A methionine in a loop of the target, a PqqD family protein from Eubacteriales, lies where the two chains of an antibody Fv meet, and both rest against its flexible, nonpolar side chain. All structures and effects here are computed, not measured by experiment.

The target sequence: MQIKPGFAMRKIAGSNIVVPVGAASSDFNGMITLNDTGAFLWNCFLQPTTEAQVVEALMNEYEVERQRAAADVAHFAALLRENDLLAE

The starting Fv: VH: DVQLVESGGGLVQPGGSRKLSCAASGFTFSNTMMHWVRQAPEMGLEWVAYILDDGSTTYYGDTVKGRFTISRDNPKNTLFLQMTSLRSEDTAMYYCARNDDDEDLAIGDADYWGQGTSVTVSS VL: NIMLTQSPSSLAVSAGERVTMSCKSTQSLYLYGSNTNLLAWYQQKPGQSPKLLIYWASTRYSGVPDRFTGSGSGTDFTLTINSVQPEDLAVYYCHQNLRGFTFGGGTKLEIK

A model of the two together, with the target as the first chain:
Amino acid sequence: MQIKPGFAMRKIAGSNIVVPVGAASSDFNGMITLNDTGAFLWNCFLQPTTEAQVVEALMNEYEVERQRAAADVAHFAALLRENDLLAE
Amino acid sequence: DVQLVESGGGLVQPGGSRKLSCAASGFTFSNTMMHWVRQAPEMGLEWVAYILDDGSTTYYGDTVKGRFTISRDNPKNTLFLQMTSLRSEDTAMYYCARNDDDEDLAIGDADYWGQGTSVTVSS
Amino acid sequence: NIMLTQSPSSLAVSAGERVTMSCKSTQSLYLYGSNTNLLAWYQQKPGQSPKLLIYWASTRYSGVPDRFTGSGSGTDFTLTINSVQPEDLAVYYCHQNLRGFTFGGGTKLEIK
């Protein structure tokens, strides 16, 4: 699974925002705001990956136990799917 | 003192064009995001457009997309709204508004507003 | 598109009374990974430009009196004025900035 092409993330005013770029800007009139943990997870999904691999990455970056990390990753992947941002 | 001064409004015929300006002073304009927001007579607020600090990305409300263009000239501290194919429904007070980047504010929070410029679309 | 519905559309109260007004969103405004929501409240007094009152659902902007309180989460939000003053005569708008930008229809507050 991987985030679809045509999006960039910037840090502005203390927030991480995901904006469409190039051709995607004509099809997606919006932006998504993420906190620092969300920005970390976004970056994990920029390359082909699995939820298990993202769980390991999250645990390596943060003090979080596996069950909580798995729940957070599943929730974030659901967010991406709800917004049509994820290529399976 | 933060100031935002809109100009370029007035009377225009349906199908016509108009370019609004917003002169900014009292802050670092190139570090801020900007909105245009409009208010028809005795109506609520309607978001029109938003532009990032460097002008790289723009967003439009559904009612104006394809007809209006937001832009900025950071060296001149000026925000613009180019309006084309104007309709009677575009009759409104047009405000520019700042989204400052140096506070705990979120993206899209409009922390300072100009006084507005009036556009009337009438034959 | 995220839509915001404000209620009531108007109300009138006496000075010193407590006022609440509602903003409901068609989608959750929760910011992932935090306990905060991307909802703001604006005040527009007659003949004036709007002013930011509340951001992050509950944080007062600089210079806003503490009688103004924002609360709520997810899809349901409330602006409360604990002891209404004559200068609070205004229309109050909620605004979401989670996905794009949307204003509610406004609540007009009058002082008897």
């Amino acid at each position: 699974m991987q985030i679809k092409p045509g999006f960039a993330m910037r840090k502005i005013a203390g927030s991480n925002i995901v904006v469409p770029v190039g051709a995607a800007s004509s099809d997606f009139n919006g932006m998504i705001t993420l906190n620092d943990t969300g920005a970390f997870l976004w970056n994990c999904f920029l390359q082909p990956t699995t939820e298990a691999q993202v769980v390991e990455a999250l645990m390596n970056e943060y003090e979080v136990e596996r069950q909580r990390a798995a729940a957070d990753v599943a929730h974030f992947a659901a967010l991406l799917r709800e917004n049509d941002l994820l290529a399976e | 003192d933060v100031q935002l001064v809109e100009s370029g409004g007035g009377l225009v015929q349906p199908g016509g064009s108009r370019k609004l300006s917003c002169a900014a002073s009292g802050f670092t304009f190139s570090n801020t995001m900007m909105h245009w927001v409009r208010q028809a007579p005795e109506m609520g607020l309607e978001w029109v457009a938003y532009i990032l600090d460097d002008g790289s990305t723009t967003y439009y409300g559904d009612t104006v997309k394809g007809r209006f263009t937001i832009s900025r000239d950071n060296p001149k501290n000026t925000l613009f709204l180019q309006m084309t194919s104007l309709r009677s429904e575009d009759t409104a007070m047009y405000y520019c508004a700042r989204n400052d980047d140096d506070e705990d504010l979120a993206i899209g929070d409009a922390d300072y507003w100009g006084q507005g410029t009036s556009v009337t679309v009438s034959s | 598109n995220i839509m915001l519905t404000q209620s009531p559309s108007s109300l009138a109260v006496s000075a010193g009374e407590r006022v609440t007004m509602s903003c409901k969103s068609t989608q959750s405004l929760y910011l992932y990974g935090s306990n905060t929501n991307l909802l703001a409240w604006y005040q527009q007094k007659p003949g004036q430009s709007p002013k930011l009152l509340i951001y992050w659902a509950s944080t007062r902007y600089s210079g806003v009196p503490d009688r103004f309180t924002g609360s709520g989460s997810g899809t349901d939000f409330t602006l409360t004025i604990n002891s209404v003053q004559p200068e609070d005569l205004a229309v109050y708008y909620c605004h979401q900035n989670l996905r794009g930008f949307t204003f509610g229809g406004g609540t007009k507050l009058e002082i008897k």

Numbering runs sequentially along each chain and follows no antibody scheme. The methionine is target Met31. On one side of it, the heavy chain covers the target's strand residues Ile12 and Ile17 and forms salt bridges with its Arg10. On the other, light-chain Tyr32 sits against the target's helical residues Gly38, Leu41, His75 and Phe76. Each trial is built on and compared with the best design so far, called the reference.

Trial 1 makes the light-chain replacement R99H in CDR-L3, and the predicted effect is neutral. Arginine lies against target Phe28 and Asn83 and hydrogen bonds to the latter, whereas the shorter histidine touches target Leu79. The exchange appears roughly even, and the starting design remains the reference.

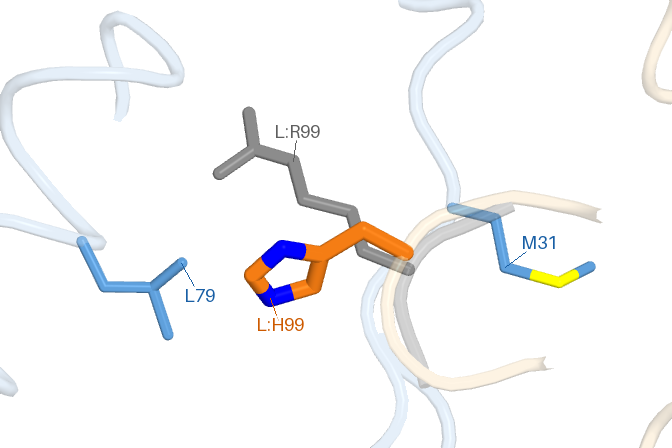
Light-chain R99H near target Met31 and Leu79, with the old binder laid onto the new pose, the old side chain gray, the new one orange and target residues blue. Throughout, dashed lines are the polar contacts of just the one model drawn; a bond that most other predictions lack is treated as absent in the text.

Trial 2 introduces light-chain L98F, one position earlier, with a positive predicted effect. Leucine only grazes target Met31, Ile32 and Thr33, and phenylalanine only grazes Met31, so direct contact does not explain the gain. The ring may act by shifting the loops around it, since light-chain Leu31 now reaches target Leu79 and heavy-chain Ile107 reaches target Thr33. L98F is carried forward.

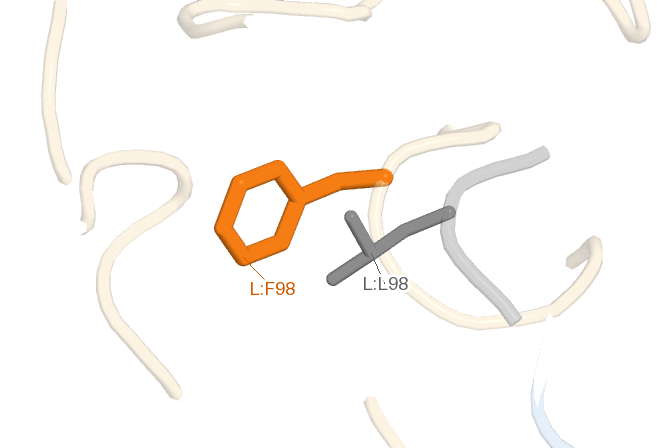
Light-chain L98F, with no target residue near enough to be drawn.

Trial 3 combines heavy-chain N31D with light-chain Q27F+R99S. The predicted effect is positive, and all are kept. In CDR-L1, light-chain Gln27 has no steady partner, but phenylalanine lies along target His75, Ala78 and Leu79, a helical face suited to a nonpolar ring. Light-chain Ser99 hydrogen bonds to target Asn83, which the arginine only brushes in the reference. Heavy-chain position 31, in CDR-H1, makes no lasting contact either way. The new packing is a plausible cause, though no replacement is tested alone.

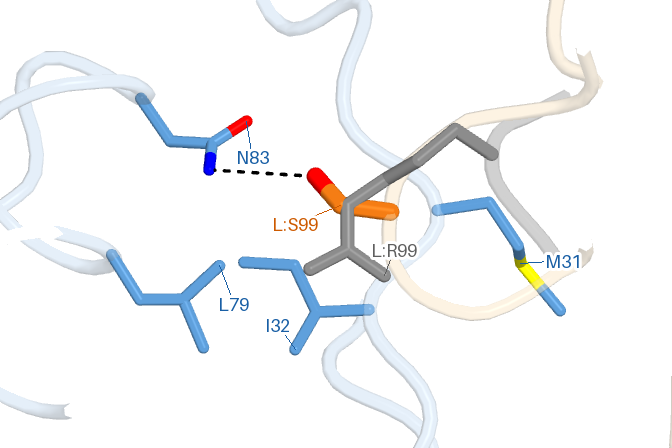
Light-chain R99S with target Met31, Ile32, Leu79 and Asn83.

For trial 4, heavy-chain D53T+I107G, the predicted effect is strongly negative. Threonine in CDR-H2 cannot keep the aspartate's salt bridge to target Arg10. Glycine in CDR-H3 has no side chain to take over the isoleucine's packing against target Ile12 and Ile17. Either loss could account for the result, and neither replacement is kept.

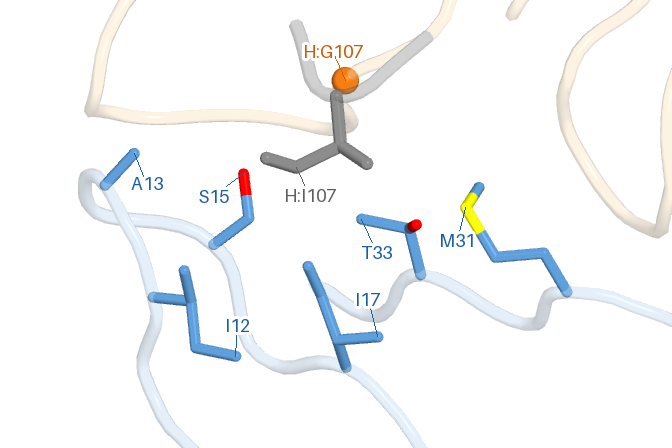
Heavy-chain I107G with target residues including Ile12, Ser15, Ile17 and Thr33.

Trial 5 tests heavy-chain L52Y in CDR-H2 and has a large negative predicted effect. Both side chains touch target Ile12, but with tyrosine, heavy-chain Asp53 and Asp54 lose their salt bridges to target Arg10, and heavy-chain Ser56 loses its hydrogen bond to it. The bulkier ring probably disturbs the loop's fit, which a new bond from heavy-chain Thr57 to that arginine does not repair. Leucine stays.

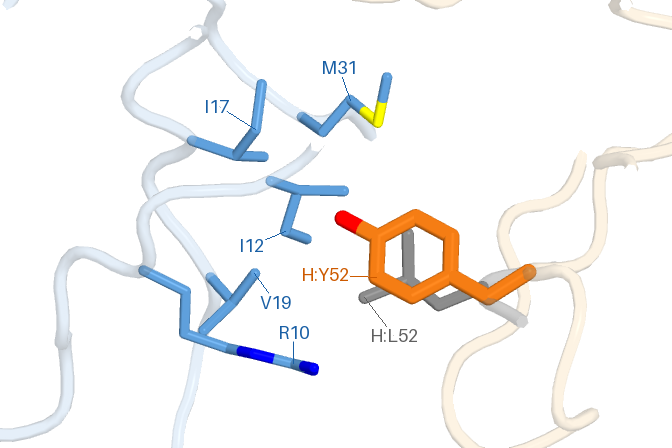
Heavy-chain L52Y among target Arg10, Ile12, Ile17, Val19 and Met31.

In trial 6, light-chain Y32F+G33D+S99R, the predicted effect is strongly negative, and the set is discarded. In CDR-L1, phenylalanine still sits against the target's helices but lacks the tyrosine's hydrogen bonds to target Asn35, Thr37 and His75. Aspartate presses on target Thr37, placing a negative charge where glycine lies close to target Asp72. Arginine retains the serine's bond to target Asn83. Charge repulsion or lost backbone freedom could contribute, but this trial cannot separate the causes.

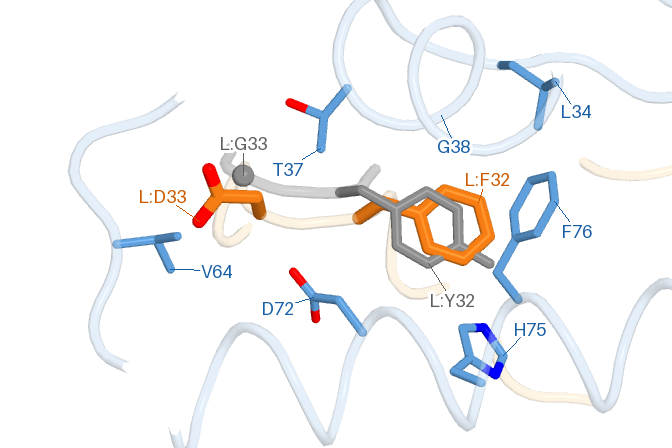
Light-chain Y32F+G33D with target residues including Thr37, Gly38, Asp72 and His75.

Trial 7 takes light-chain Y32F alone, and its predicted effect is neutral. The hydrogen bonds to target Thr37 and His75 go, while the backbone bond to target Asn35 survives and the ring gains target Leu34 and Leu79. The hydroxyl thus seems dispensable, which points to G33D, S99R or the combination as the trouble in trial 6. The reference is unchanged.

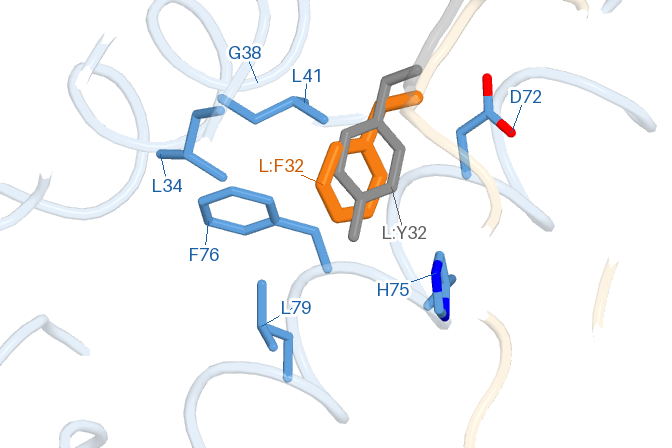
Light-chain Y32F with target residues including Leu34, Leu41, His75, Phe76 and Leu79.

Trial 8 joins heavy-chain M33P+Y59N to light-chain L31V, for a negative predicted effect. Proline in CDR-H1 gives up the methionine's contact with target Ile12. In CDR-H2, tyrosine covers target Gly30 and Met31 and bonds to the backbone of target Val18, whereas asparagine offers only hydrogen bonds to the backbone of target Phe28 and Gly30. Valine in CDR-L1 touches target Asn35 as leucine does. Lost nonpolar packing may be the cost, and none of these is retained.

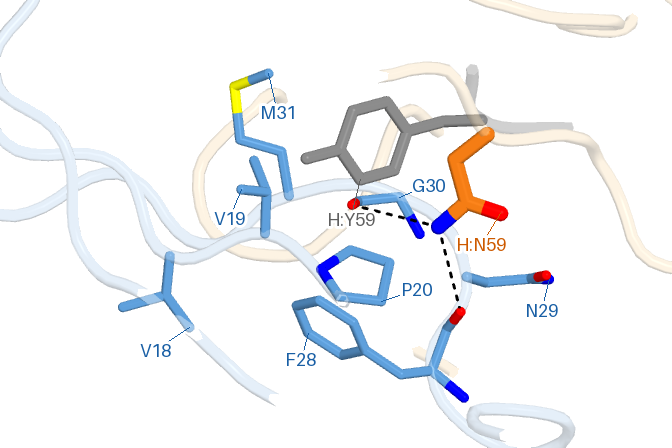
Heavy-chain Y59N with target residues including Val18, Phe28, Gly30 and Met31.

Heavy-chain Y50R+D101E+I107L makes up trial 9, whose predicted effect is strongly negative. Arginine in CDR-H2 still touches target Met31 but sets a charge beside that nonpolar side chain. In CDR-H3, glutamate merely skims target Ala13, like the aspartate before it, and leucine contacts target Thr33 instead of Ile12 and Ile17. As in trial 4, leaving those isoleucines accompanies a large loss, although other replacements again share the suspicion. The reference stands.

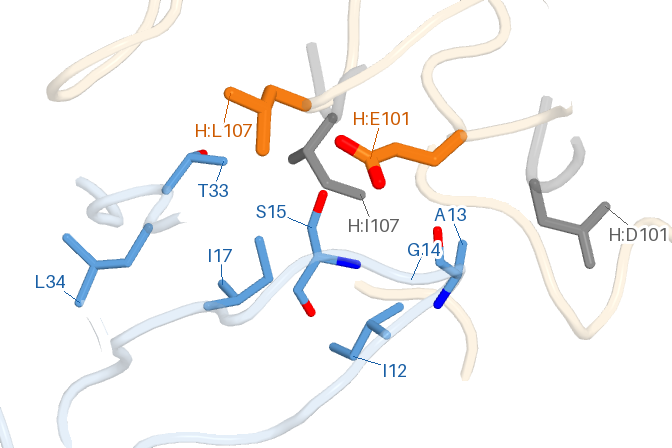
Heavy-chain D101E+I107L with target residues including Ile12, Ala13, Ile17 and Thr33.

Trial 10 is light-chain G100S in CDR-L3. Its predicted effect is negative, so glycine remains. Both residues form a backbone-to-backbone hydrogen bond with target Met31, but heavy-chain Tyr59 loses its bond to target Val18. Where two backbones approach so closely, even a small side chain may be hard to accommodate.

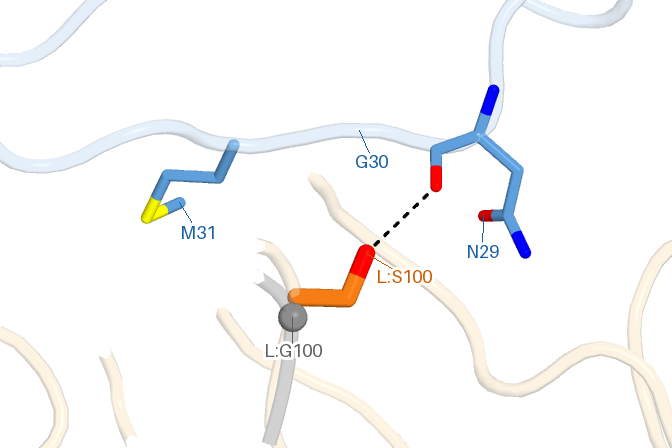
Light-chain G100S beside target Asn29, Gly30 and Met31.

With light-chain Y32W in trial 11, the predicted effect is negligible. Tryptophan keeps the tyrosine's partners and adds target Leu34, Leu79 and a hydrogen bond to the backbone of target Asp72, while light-chain Phe98 loses touch with target His75. This pocket seems to accept aromatic rings of different sizes, and extra contacts need not mean a better design. Tryptophan is not adopted.

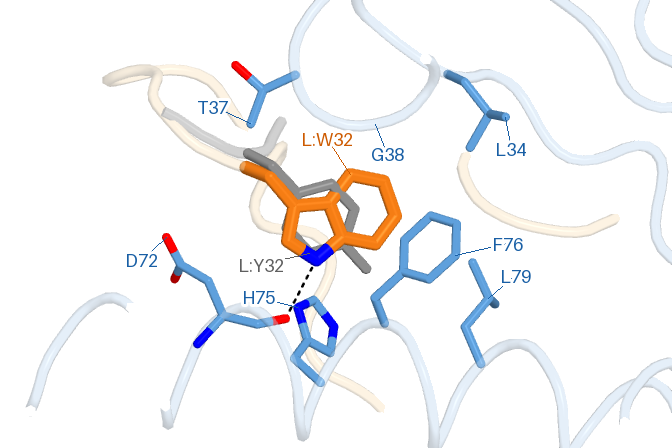
Light-chain Y32W with target residues including Leu34, Asp72, His75 and Leu79.

Trial 12, light-chain G100T, has a strongly negative predicted effect and is set aside. The backbone bond to target Met31 persists and no contact is lost, so the contacts do not explain the drop. Still, branched threonine fares worse than serine, and serine worse than glycine. That order suggests either little room or a backbone shape that glycine adopts most easily.

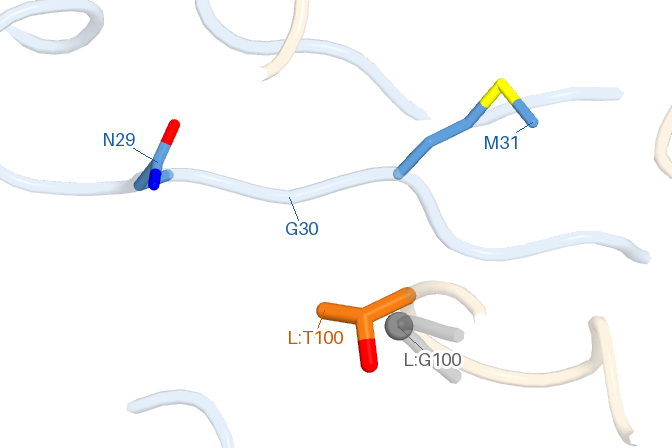
Light-chain G100T beside target Asn29, Gly30 and Met31.

Trial 13 changes the next residue with light-chain F101V, and the predicted effect is neutral. Valine rests on target Met31 just as phenylalanine does, so a smaller nonpolar group apparently suffices on this side of the methionine. The reference keeps phenylalanine.

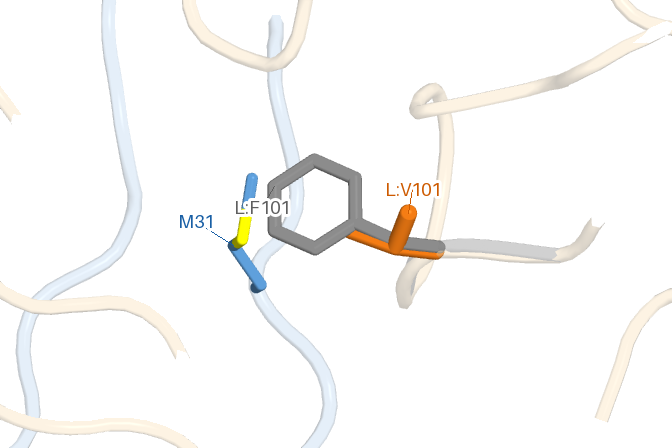
Light-chain F101V next to target Met31.

In trial 14, light-chain F98W gives a large negative predicted effect. In the current reference, the phenylalanine lies against target His75 and Leu79 while its backbone pairs with that of target Thr33. The tryptophan variant cannot be placed reliably on the target, so its contacts are unknown. The double ring may be too large for a space that favors phenylalanine over leucine, and it is not kept.

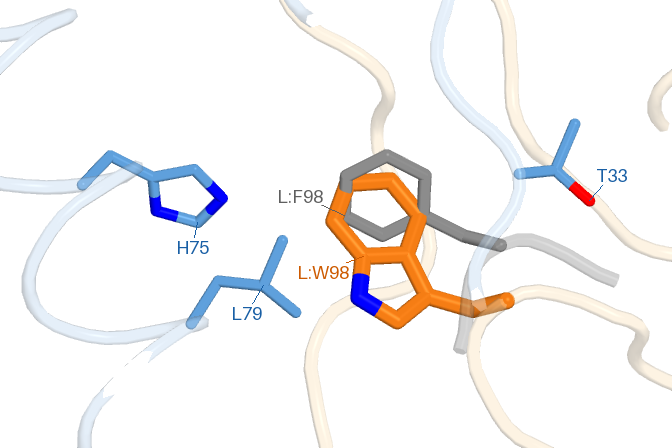
Light-chain F98W with target Thr33, His75 and Leu79.

Trial 15 makes heavy-chain L52K, and the predicted effect is strongly negative. Leucine rests on target Ile12, while with lysine no dependable arrangement of the complex emerges. A charge is probably costly against this nonpolar patch, especially near target Arg10. Together with the tyrosine result, this suggests a need for a nonpolar side chain of moderate size, and leucine again stays.

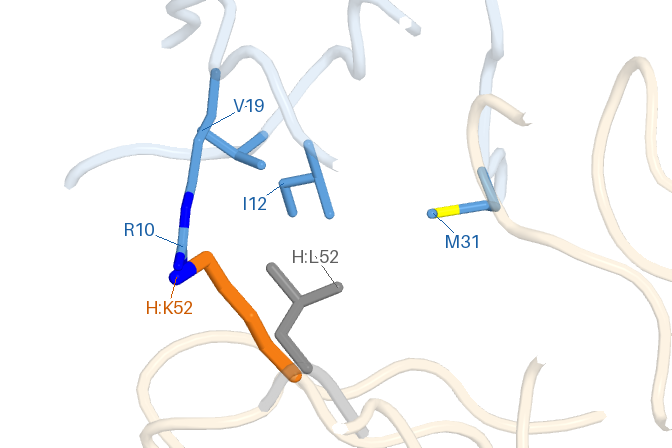
Heavy-chain L52K laid onto the earlier design's pose, with target Arg10, Ile12, Val19 and Met31.

Trial 16 pairs two CDR-L1 replacements, light-chain S28K+Y32F. The predicted effect is positive, and both enter the reference. Phenylalanine makes the same contacts as in trial 7. Serine touches target His75 and bonds to it through its own backbone; lysine only grazes it, and light-chain Tyr30 takes over both roles. Since Y32F alone is neutral on the same reference, lysine appears to make the difference, at least alongside phenylalanine. Its contacts do not show why, although longer-range attraction to acidic target residues is possible.

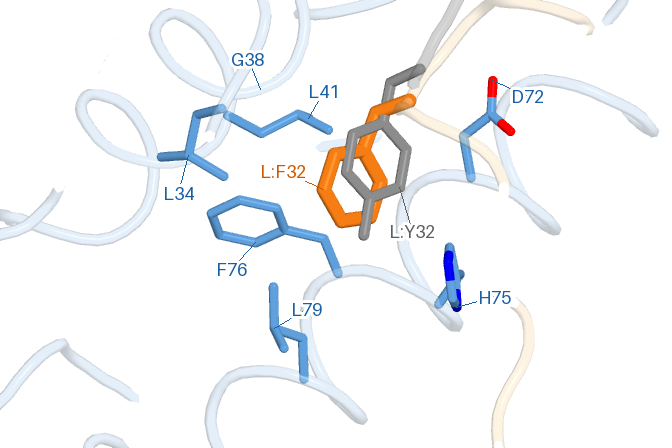
Light-chain Y32F with target residues including Leu34, Gly38, His75, Phe76 and Leu79.

For light-chain Y30L in trial 17, the predicted effect is neutral. Leucine loses the tyrosine's packing and backbone hydrogen bond with target His75, but light-chain Lys28 now settles against that histidine. Neighbors in CDR-L1 may be able to stand in for one another here. Tyrosine is retained.

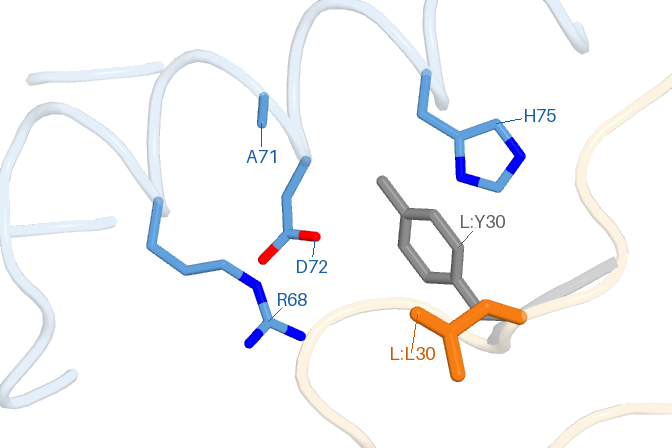
Light-chain Y30L with target Arg68, Ala71, Asp72 and His75.

Trial 18 makes heavy-chain N99F in CDR-H3, with a positive predicted effect, and the replacement is kept. Neither residue has a steady target contact, so the benefit is presumably indirect, perhaps through packing within the antibody. Heavy-chain Met33 moves from target Ile12 to target Met31, and heavy-chain Tyr50 gains packing against target Gly30 and a hydrogen bond to its backbone. Meanwhile, heavy-chain Tyr59 lets go of target Val18 and Met31.

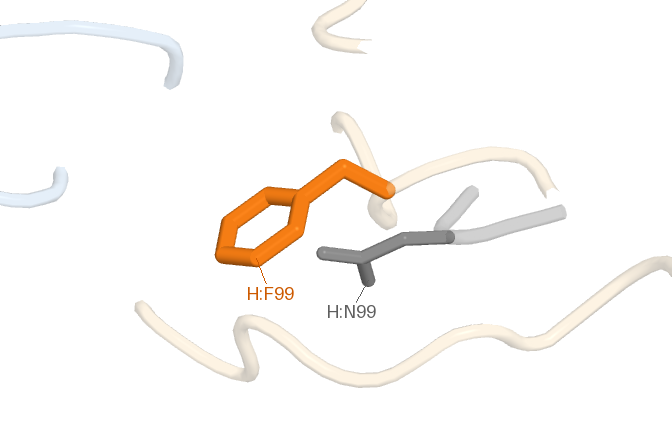
Heavy-chain N99F, with no target residue close enough to be shown.

This last reference is the best design overall. It carries heavy-chain N31D+N99F and light-chain Q27F+S28K+Y32F+L98F+R99S. Relative to the start, the predicted effect is strongly positive, and the interface is modelled with confidence.

Its sequence: VH: DVQLVESGGGLVQPGGSRKLSCAASGFTFSDTMMHWVRQAPEMGLEWVAYILDDGSTTYYGDTVKGRFTISRDNPKNTLFLQMTSLRSEDTAMYYCARFDDDEDLAIGDADYWGQGTSVTVSS VL: NIMLTQSPSSLAVSAGERVTMSCKSTFKLYLFGSNTNLLAWYQQKPGQSPKLLIYWASTRYSGVPDRFTGSGSGTDFTLTINSVQPEDLAVYYCHQNFSGFTFGGGTKLEIK

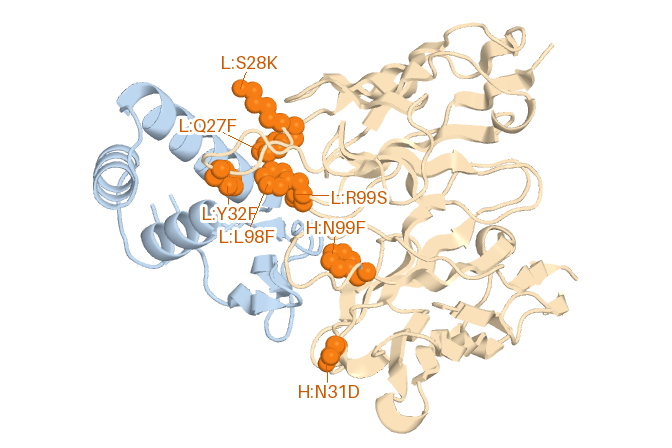
The whole final complex, with the target pale blue, the binder pale orange and side chains that differ from the start as orange spheres.

On this target's helices, the predictions favor aromatic rings. Light-chain position 32 occupies the pocket around target Gly38, Leu41 and Phe76, where tyrosine, phenylalanine and tryptophan serve about equally. Light-chain Phe27 and Phe98 cover target His75 and Leu79, and light-chain Lys28 is favored alongside Phe32. CDR-L3 also pairs backbone to backbone with target Met31 and Thr33, with glycine preferred at light-chain position 100, while light-chain Ser99 hydrogen bonds to target Asn29 and Asn83.

Around target Met31, the predictions favor nonpolar cover, supplied by heavy-chain Met33 and Tyr50 and by phenylalanine or valine at light-chain position 101, with apparently indirect help from heavy-chain Phe99. Heavy-chain Tyr59 lies on target Pro20, Phe28 and Gly30, and heavy-chain Leu52 suits target Ile12 and Val19.

The predictions argue against tyrosine or lysine at heavy-chain position 52, tryptophan at light-chain position 98, and serine or threonine at light-chain position 100. Less certainly, because the evidence comes from combined replacements, they also discourage charge at heavy-chain position 50 or light-chain position 33, and giving up heavy-chain Asp53 or Ile107.